# Mutating a nanobody against an AA1-like domain-containing protein

The target is the AA1-like domain-containing protein from Amniculicola lignicola CBS 123094.

Target sequence: MKSFITAALIATALAAPANLEKRRSGTVTVFNNANYGGGSASFTIDLASDNKCRTLPAGIAGQVSSVRLLPTNSYVYCQLSATTNCDTSQGSTWFFSVDVPNLASSDYAFDNRAQSIWCSDNGA

Starting nanobody, numbered sequentially along the chain: QVQLQESGGGLVQAGGSLRLSCAASGSSNIALHMDWDRQAPGKQRELVATINNRGSAYYADSVKGRFTISRDNAKNTVYLQMNSLKPEDTAVYYCNALIEIKPGIYRKYWGQGTQVTVSS

Backbone model:
Amino acid sequence: MKSFITAALIATALAAPANLEKRRSGTVTVFNNANYGGGSASFTIDLASDNKCRTLPAGIAGQVSSVRLLPTNSYVYCQLSATTNCDTSQGSTWFFSVDVPNLASSDYAFDNRAQSIWCSDNGA
Amino acid sequence: QVQLQESGGGLVQAGGSLRLSCAASGSSNIALHMDWDRQAPGKQRELVATINNRGSAYYADSVKGRFTISRDNAKNTVYLQMNSLKPEDTAVYYCNALIEIKPGIYRKYWGQGTQVTVSS
Repeated sequence: MKSFITAALIATALAAPANLEKRRSGTVTVFNNANYGGGSASFTIDLASDNKCRTLPAGIAGQVSSVRLLPTNSYVYCQLSATTNCDTSQGSTWFFSVDVPNLASSDYAFDNRAQSIWCSDNGA
Repeated sequence: QVQLQESGGGLVQAGGSLRLSCAASGSSNIALHMDWDRQAPGKQRELVATINNRGSAYYADSVKGRFTISRDNAKNTVYLQMNSLKPEDTAVYYCNALIEIKPGIYRKYWGQGTQVTVSS
């Protein structure tokens, strides 16, 4: 009779922590009203993605008055565009890395104009 | 007024090397990142390489291992060392820089472009 050796190595594959490849991700939220009020839409910045452009949902496109970079970090920056594909030919904001409490301000002059948002992170 | 000036383009045979430079003048602010893009005739402009203000770099797959981006923050200048050049690298190369104009607000500036021609 052969003795068997049951060395069942149950390798629990430790998944790499999801936050290693997403450490520099952040949430960006656009708001219907100034001062972060009204309806909203949120986007996550993913450093591994080549597609950083987001078409705004129909319920908020053309009605954005404020933007919050949450959680805020110094490496997230965004631009709003008047086209649905982040093409700036019909107008855009400057890039910003701070919360925008009112897009009507002279720094932006873009209240109710955004159809798309492009965001990246300065991690290269 | 901020201006970006490219230099170092020219004609080179396949397998050769060129070094592009782009200096940003007219601002004391260090660019958040500086990029090299290129546009071949009849094609869309594409990102070639980008480098942030900490020296971290990203490359398009088509140039990875052959091209090296670097920067000198004191001169607000970006470089592109292009090795093992191929005819497919023939394009106008544009530098651009994202420079702070107010706290947390950035403008992208573009150079005029420099022609790189790689003959077979």

All structures and outcomes described here are computed predictions, and none has been checked by experiment.

1. The first variant carries Y106R in the binder's CDR3. The tyrosine rests against target F95, and the two residues share a main-chain hydrogen bond. Predicted affinity decreases sharply, so the starting design remains the incumbent. The variant cannot be placed on the target with confidence. Arginine could in principle make the same backbone bond, which suggests that the aromatic ring is what matters here.

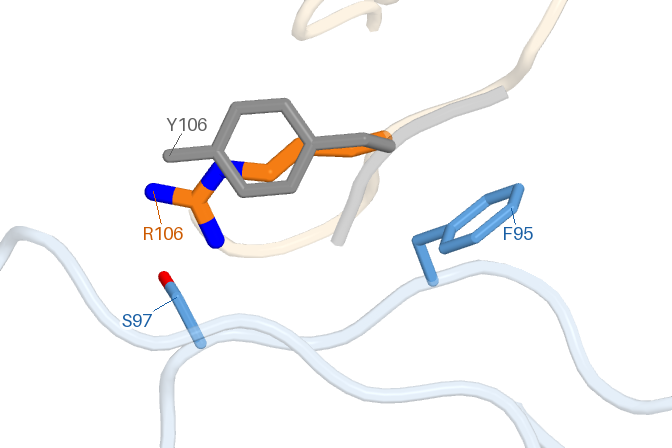
Y106R, overlaid on the earlier design's pose, with the old side chain in gray, the new one in orange and target F95 and S97 in blue. These views use one predicted model apiece and draw its polar contacts as dashes; the text follows the consensus of the predictions, so the two can differ.

2. I101T and I105V shorten two CDR3 isoleucines. Both lie against target W94, and I105 also reaches target D107 and Y108. The pair is predicted to be strongly deleterious and is dropped. No reliable binding mode emerges. Reduced nonpolar cover for the tryptophan is a plausible cause, but the effects of the two mutations cannot be separated.

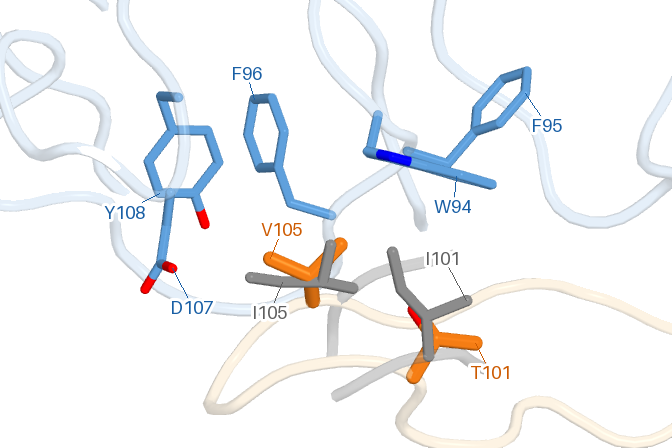
I101T and I105V, with target W94, F95, F96, D107 and Y108.

3. In CDR1, H33G removes a side chain that both leans on target Y77 and hydrogen-bonds to it. The result is a large predicted loss, and the histidine stays. Glycine makes no lasting contact with the target. The position probably needs a side chain that can reach across the interface, and glycine may also loosen the loop.

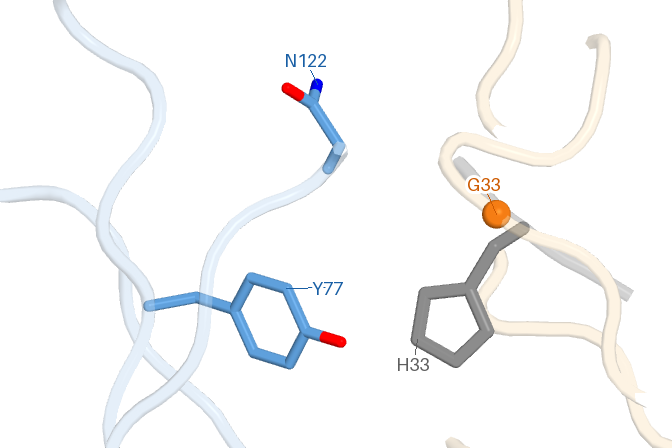
H33G beside target Y77 and N122.

4. I101V and R107F change two CDR3 residues that each sit against target W94. Together they are predicted to diminish binding severely, and neither is kept. The modelled complex is too uncertain for its contacts to be read. An extra aromatic ring near the tryptophan evidently does not guarantee a better fit, although either mutation could be responsible.

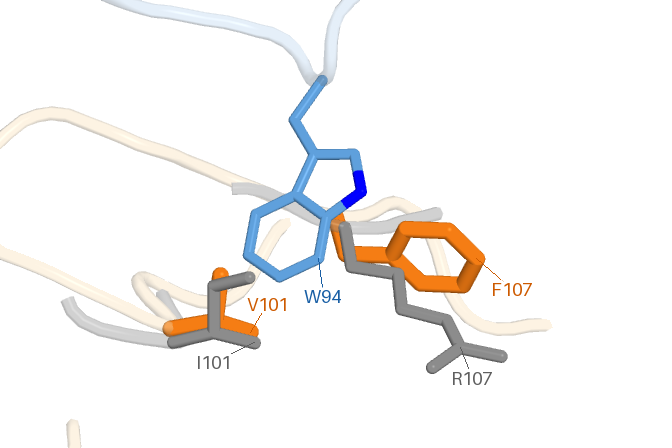
I101V and R107F around target W94.

5. This variant combines L32F in CDR1 with Y58K in CDR2. The leucine contacts target Y77 and N122, while the tyrosine only grazes target D50. Predicted affinity increases, and the variant becomes the incumbent. F32 keeps the leucine's partners and adds a hydrogen bond from its backbone to target N122. K58 lies along target A124 and bonds to its main chain, while binder H33 loses its packing against target Y77. A phenyl ring may suit the neighboring target tyrosine, and a flexible lysine may suit the end of the target chain, but neither mutation can be credited alone.

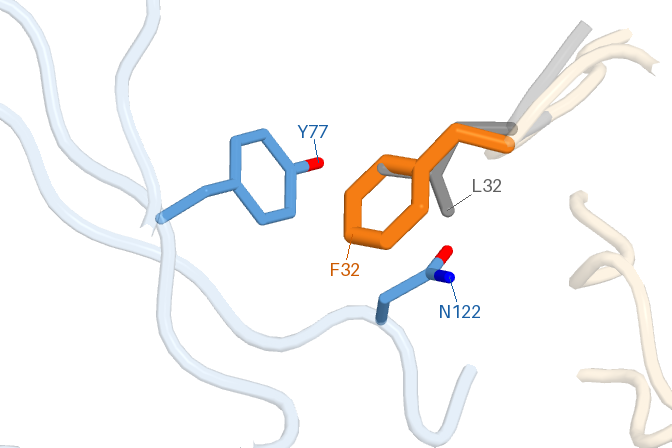
L32F with target Y77 and N122.

6. Y106K replaces a tyrosine that, in the new incumbent, lies across target F95, F96 and S97, hydrogen-bonding to S97 and pairing its backbone with that of F95. The predicted loss is large, so the tyrosine is retained. As with arginine, no trustworthy pose is found. Both long, positive side chains fare badly, probably because neither reproduces the flat surface that the ring presents to this target loop.

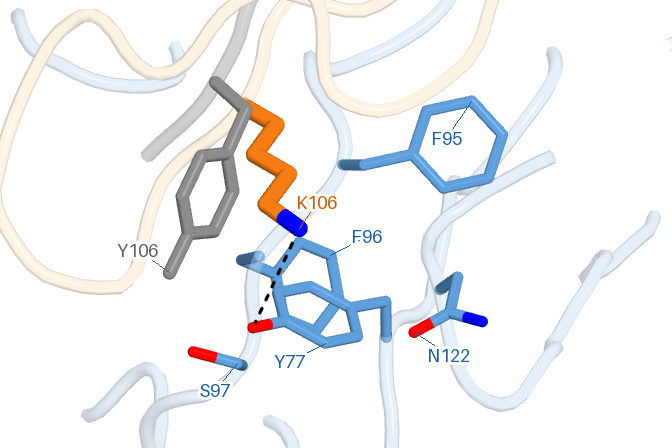
Y106K with target Y77, F95, F96, S97 and N122.

7. F32T is paired with the CDR2 mutation A57V. F32 nestles against target Y77 and N122 and bonds to the latter through its backbone, whereas A57 just brushes target A124. The combination is predicted to diminish binding and is set aside. T32 has only a glancing contact with N122, and V57 has no stable partner. Binder N52 gains a hydrogen bond to the backbone of target G123 but loses its packing against N122. Threonine is probably too small to fill the space at 32, though a cost from valine cannot be excluded.

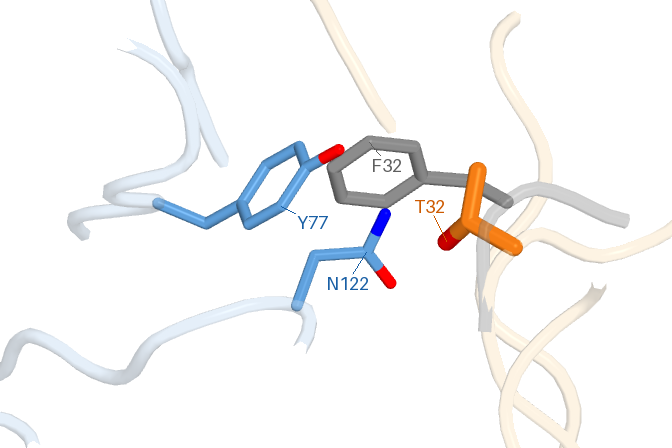
F32T next to target Y77 and N122.

8. L98F enlarges a CDR3 leucine that spans target Y77 and F95. Predicted affinity decreases steeply, leaving the incumbent in place. The phenylalanine retains only the F95 contact, and binder H33 no longer rests against target N122. The rigid ring may fit poorly between the two target aromatics and disturb its neighbors.

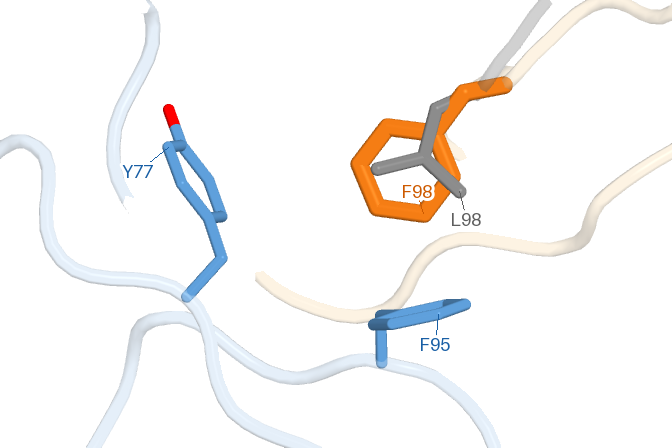
L98F with target Y77 and F95.

9. N53D puts a negative charge in CDR2, at an asparagine that has only a marginal contact with target N122 in the incumbent. The mutation is predicted to boost binding, and it joins L32F and Y58K in a new incumbent. D53 merely skims target Y75 and N122, so direct contacts do not explain the gain. An electrostatic effect or a shift in the loop is possible.

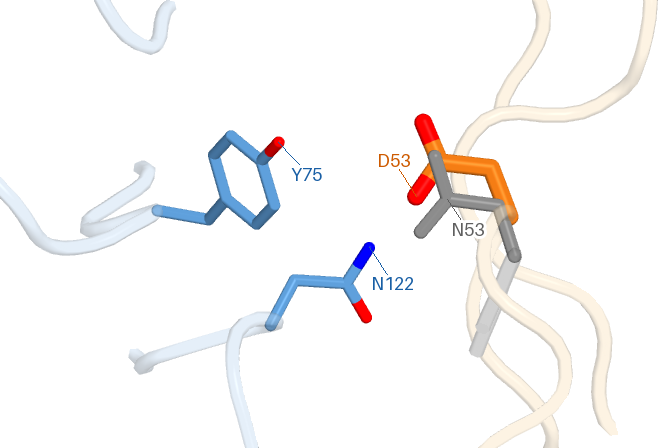
N53D near target Y75 and N122.

10. L98V and G104Y both fall in CDR3. The leucine bridges target Y77 and F95, and the glycine shares a main-chain hydrogen bond with target S97. This variant is predicted to be highly deleterious and is not carried forward. V98 loses steady contact with the target, while binder H33 regains its packing against target Y77. Y104 preserves the backbone bond and adds contacts with target N73 and V98. Valine's shorter reach is the more visible problem, but replacing a loop glycine could also strain the backbone.

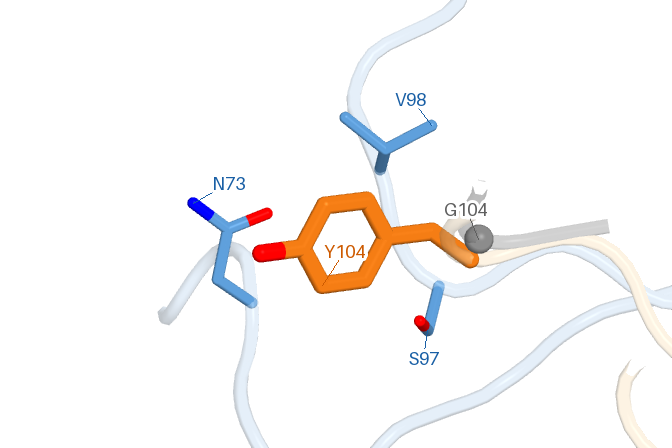
G104Y with target N73, S97 and V98.

11. R107G and K108R alter adjacent CDR3 residues, which lie against target W94 and F95 respectively. The outcome is a predicted loss, and the incumbent stands. R108 still meets F95, but G107 hardly reaches W94. Lost packing or added flexibility at 107 seems the likelier cause, although this variant does not isolate it.

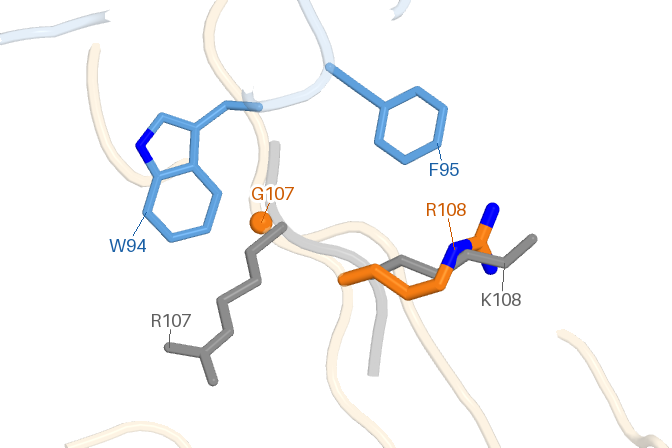
R107G and K108R alongside target W94 and F95.

12. R107K exchanges the binder arginine on target W94 for another long, basic residue. The change is predicted to be neutral, so arginine stays. Lysine maintains the tryptophan contact. This suggests that the guanidinium group is dispensable and that an extended aliphatic stem supplies enough packing.

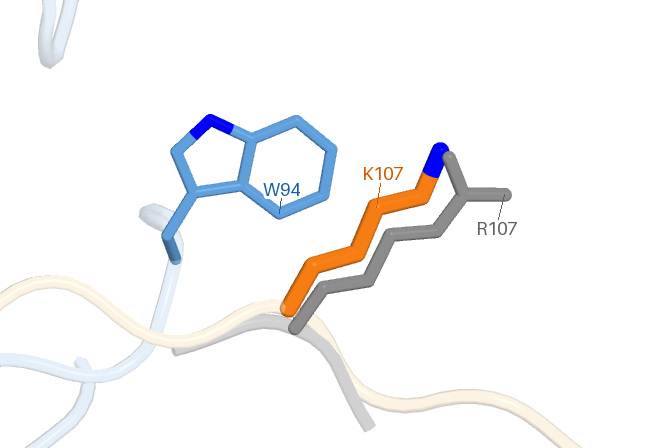
R107K beside target W94.

13. N52T changes a CDR2 asparagine that sits against target N122 and hydrogen-bonds to its backbone. Predicted affinity decreases, and the mutation is discarded. Threonine still touches N122, but the hydrogen bond is gone. Its hydroxyl lies closer to the binder's main chain than the asparagine amide does, and probably cannot reach the same partner.

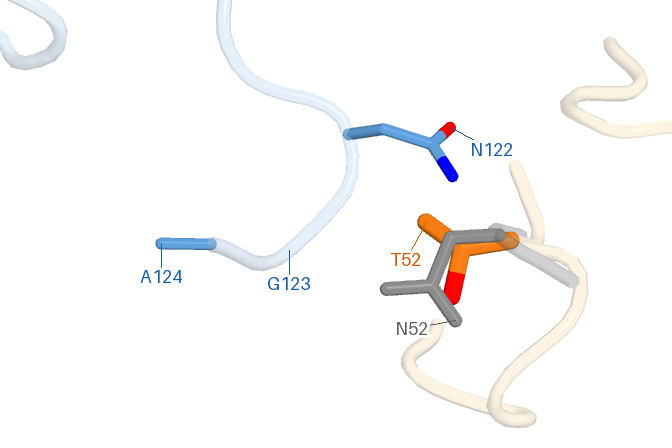
N52T with target N122, G123 and A124.

14. I101R introduces a charge where the binder's isoleucine contacts target W94. Predicted binding is essentially unchanged, and the incumbent is kept. Arginine also lies against the tryptophan, as its long stem and flat cationic head allow. Position 101 therefore need not be strictly hydrophobic. That casts some suspicion on I105V and R107F in variants 2 and 4, although threonine and valine may simply be too short at 101.

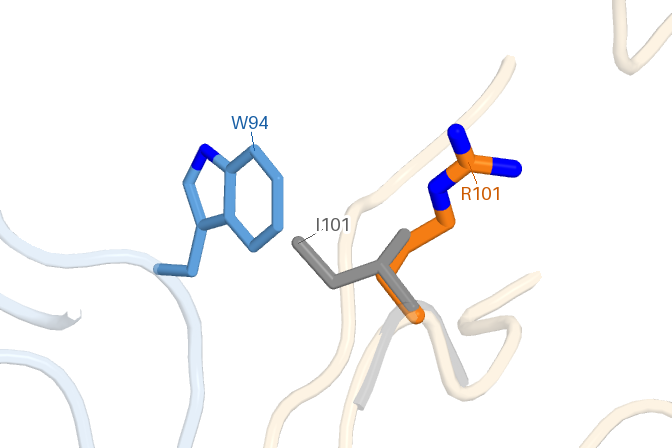
I101R next to target W94.

15. L98I swaps the binder leucine between target Y77 and F95 for its isomer. This is predicted to be deleterious, and leucine remains. Isoleucine reaches both aromatics, so no missing partner accounts for the loss. Taken with the phenylalanine and valine variants, the result suggests a site sensitive to shape, where even moving the branch point worsens the fit.

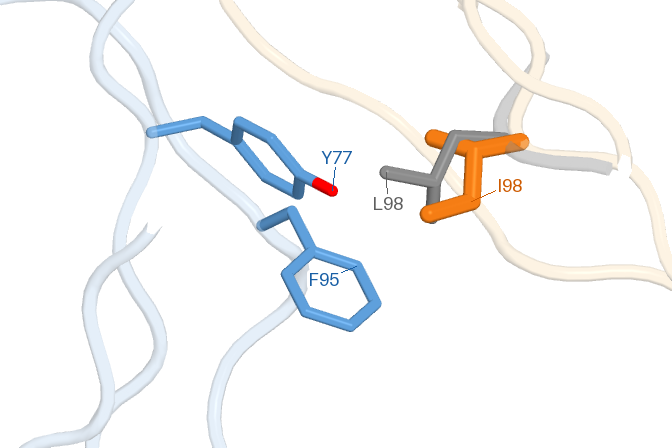
L98I with target Y77 and F95.

16. H33N is combined with R107K. In the incumbent, binder H33 rests on target N122 and hydrogen-bonds to it, while R107 contacts target W94. There is no clear predicted gain or loss, and neither mutation is adopted. N33 reproduces both interactions with N122, and K107 stays on W94. In contrast to glycine, a polar amide seems able to stand in for the histidine ring.

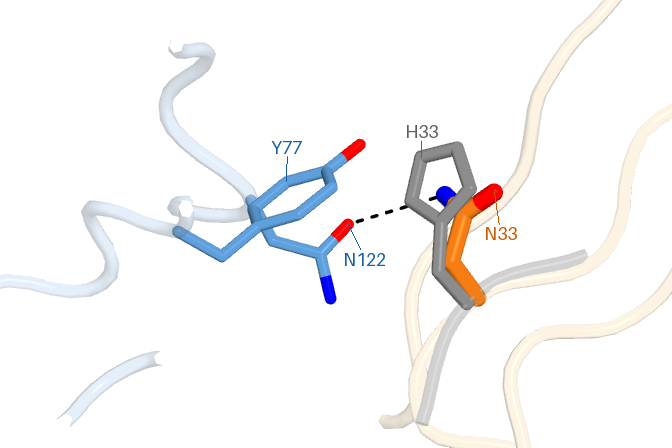
H33N near target Y77 and N122.

17. S28T and H33N are both in CDR1. The serine has no persistent target contact, and the histidine packs and hydrogen-bonds with target N122. The pair is predicted to be neutral, leaving the incumbent unchanged. T28 likewise finds no partner, and N33 again takes over the histidine's interactions, supporting the idea that either polar side chain serves at 33.

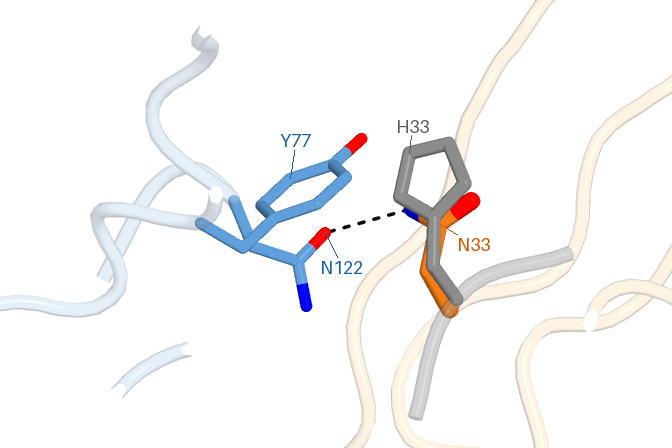
H33N in this variant, with target Y77 and N122.

18. S28T alone adds a methyl group to a binder serine that does not steadily engage the target. Predicted affinity stays about level, and serine is retained. Threonine makes no stable contact either, so the position probably lies outside the working interface.

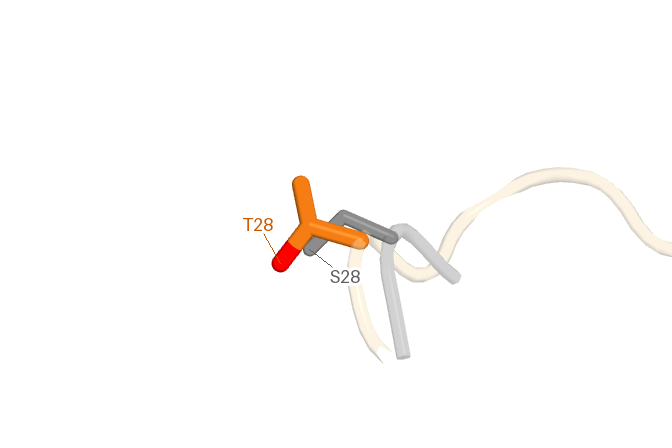
S28T, with no target residue close enough to be drawn.

The best design overall is variant 9, which carries L32F, Y58K and N53D. Its predicted binding is far stronger than that of the starting nanobody, and its interface is modelled with confidence.

Final sequence: QVQLQESGGGLVQAGGSLRLSCAASGSSNIAFHMDWDRQAPGKQRELVATINDRGSAKYADSVKGRFTISRDNAKNTVYLQMNSLKPEDTAVYYCNALIEIKPGIYRKYWGQGTQVTVSS

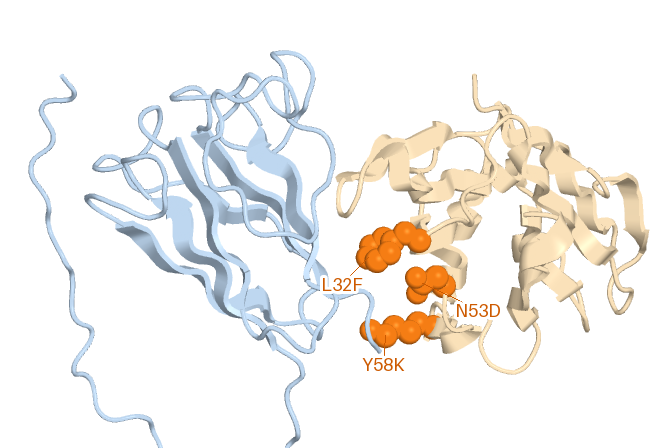
The whole final complex, with the target in pale blue, the binder in pale orange and the side chains changed by L32F, Y58K and N53D as orange spheres.

The predictions favor a binder whose CDR3 covers the target's aromatic residues while pairing with the adjacent backbone. Binder G104 and Y106 make main-chain hydrogen bonds to target S97 and F95, and tyrosine is much preferred to a basic residue at 106. Leucine is the best of the residues tried at 98, between target Y77 and F95. Binder I101, I105 and R107 gather around target W94, with isoleucine or arginine serving at 101 and arginine or lysine at 107. Binder K108 lies against target F95, and binder K102 forms a salt bridge with target D107, although no variant tests that bridge.

CDR1 and CDR2 engage target Y75, Y77 and the C-terminal segment around N122. Here the predictions favor histidine or asparagine at binder position 33, a hydrogen-bonding asparagine at 52, aspartate at 53, and phenylalanine at 32 together with lysine at 58. In the final model, binder R54 hydrogen-bonds to target Y75 and binder S56 to the backbone of target A124. K58 ends up near the like charge of target R24, so its own contribution is uncertain.

The predictions argue against arginine or lysine at binder position 106, reshaping L98, glycine at 33 and threonine at 52. Evidence from paired mutations also counsels caution about shrinking F32, I105 or R107, placing a short side chain at 101, or adding an aromatic ring at 104 or 107.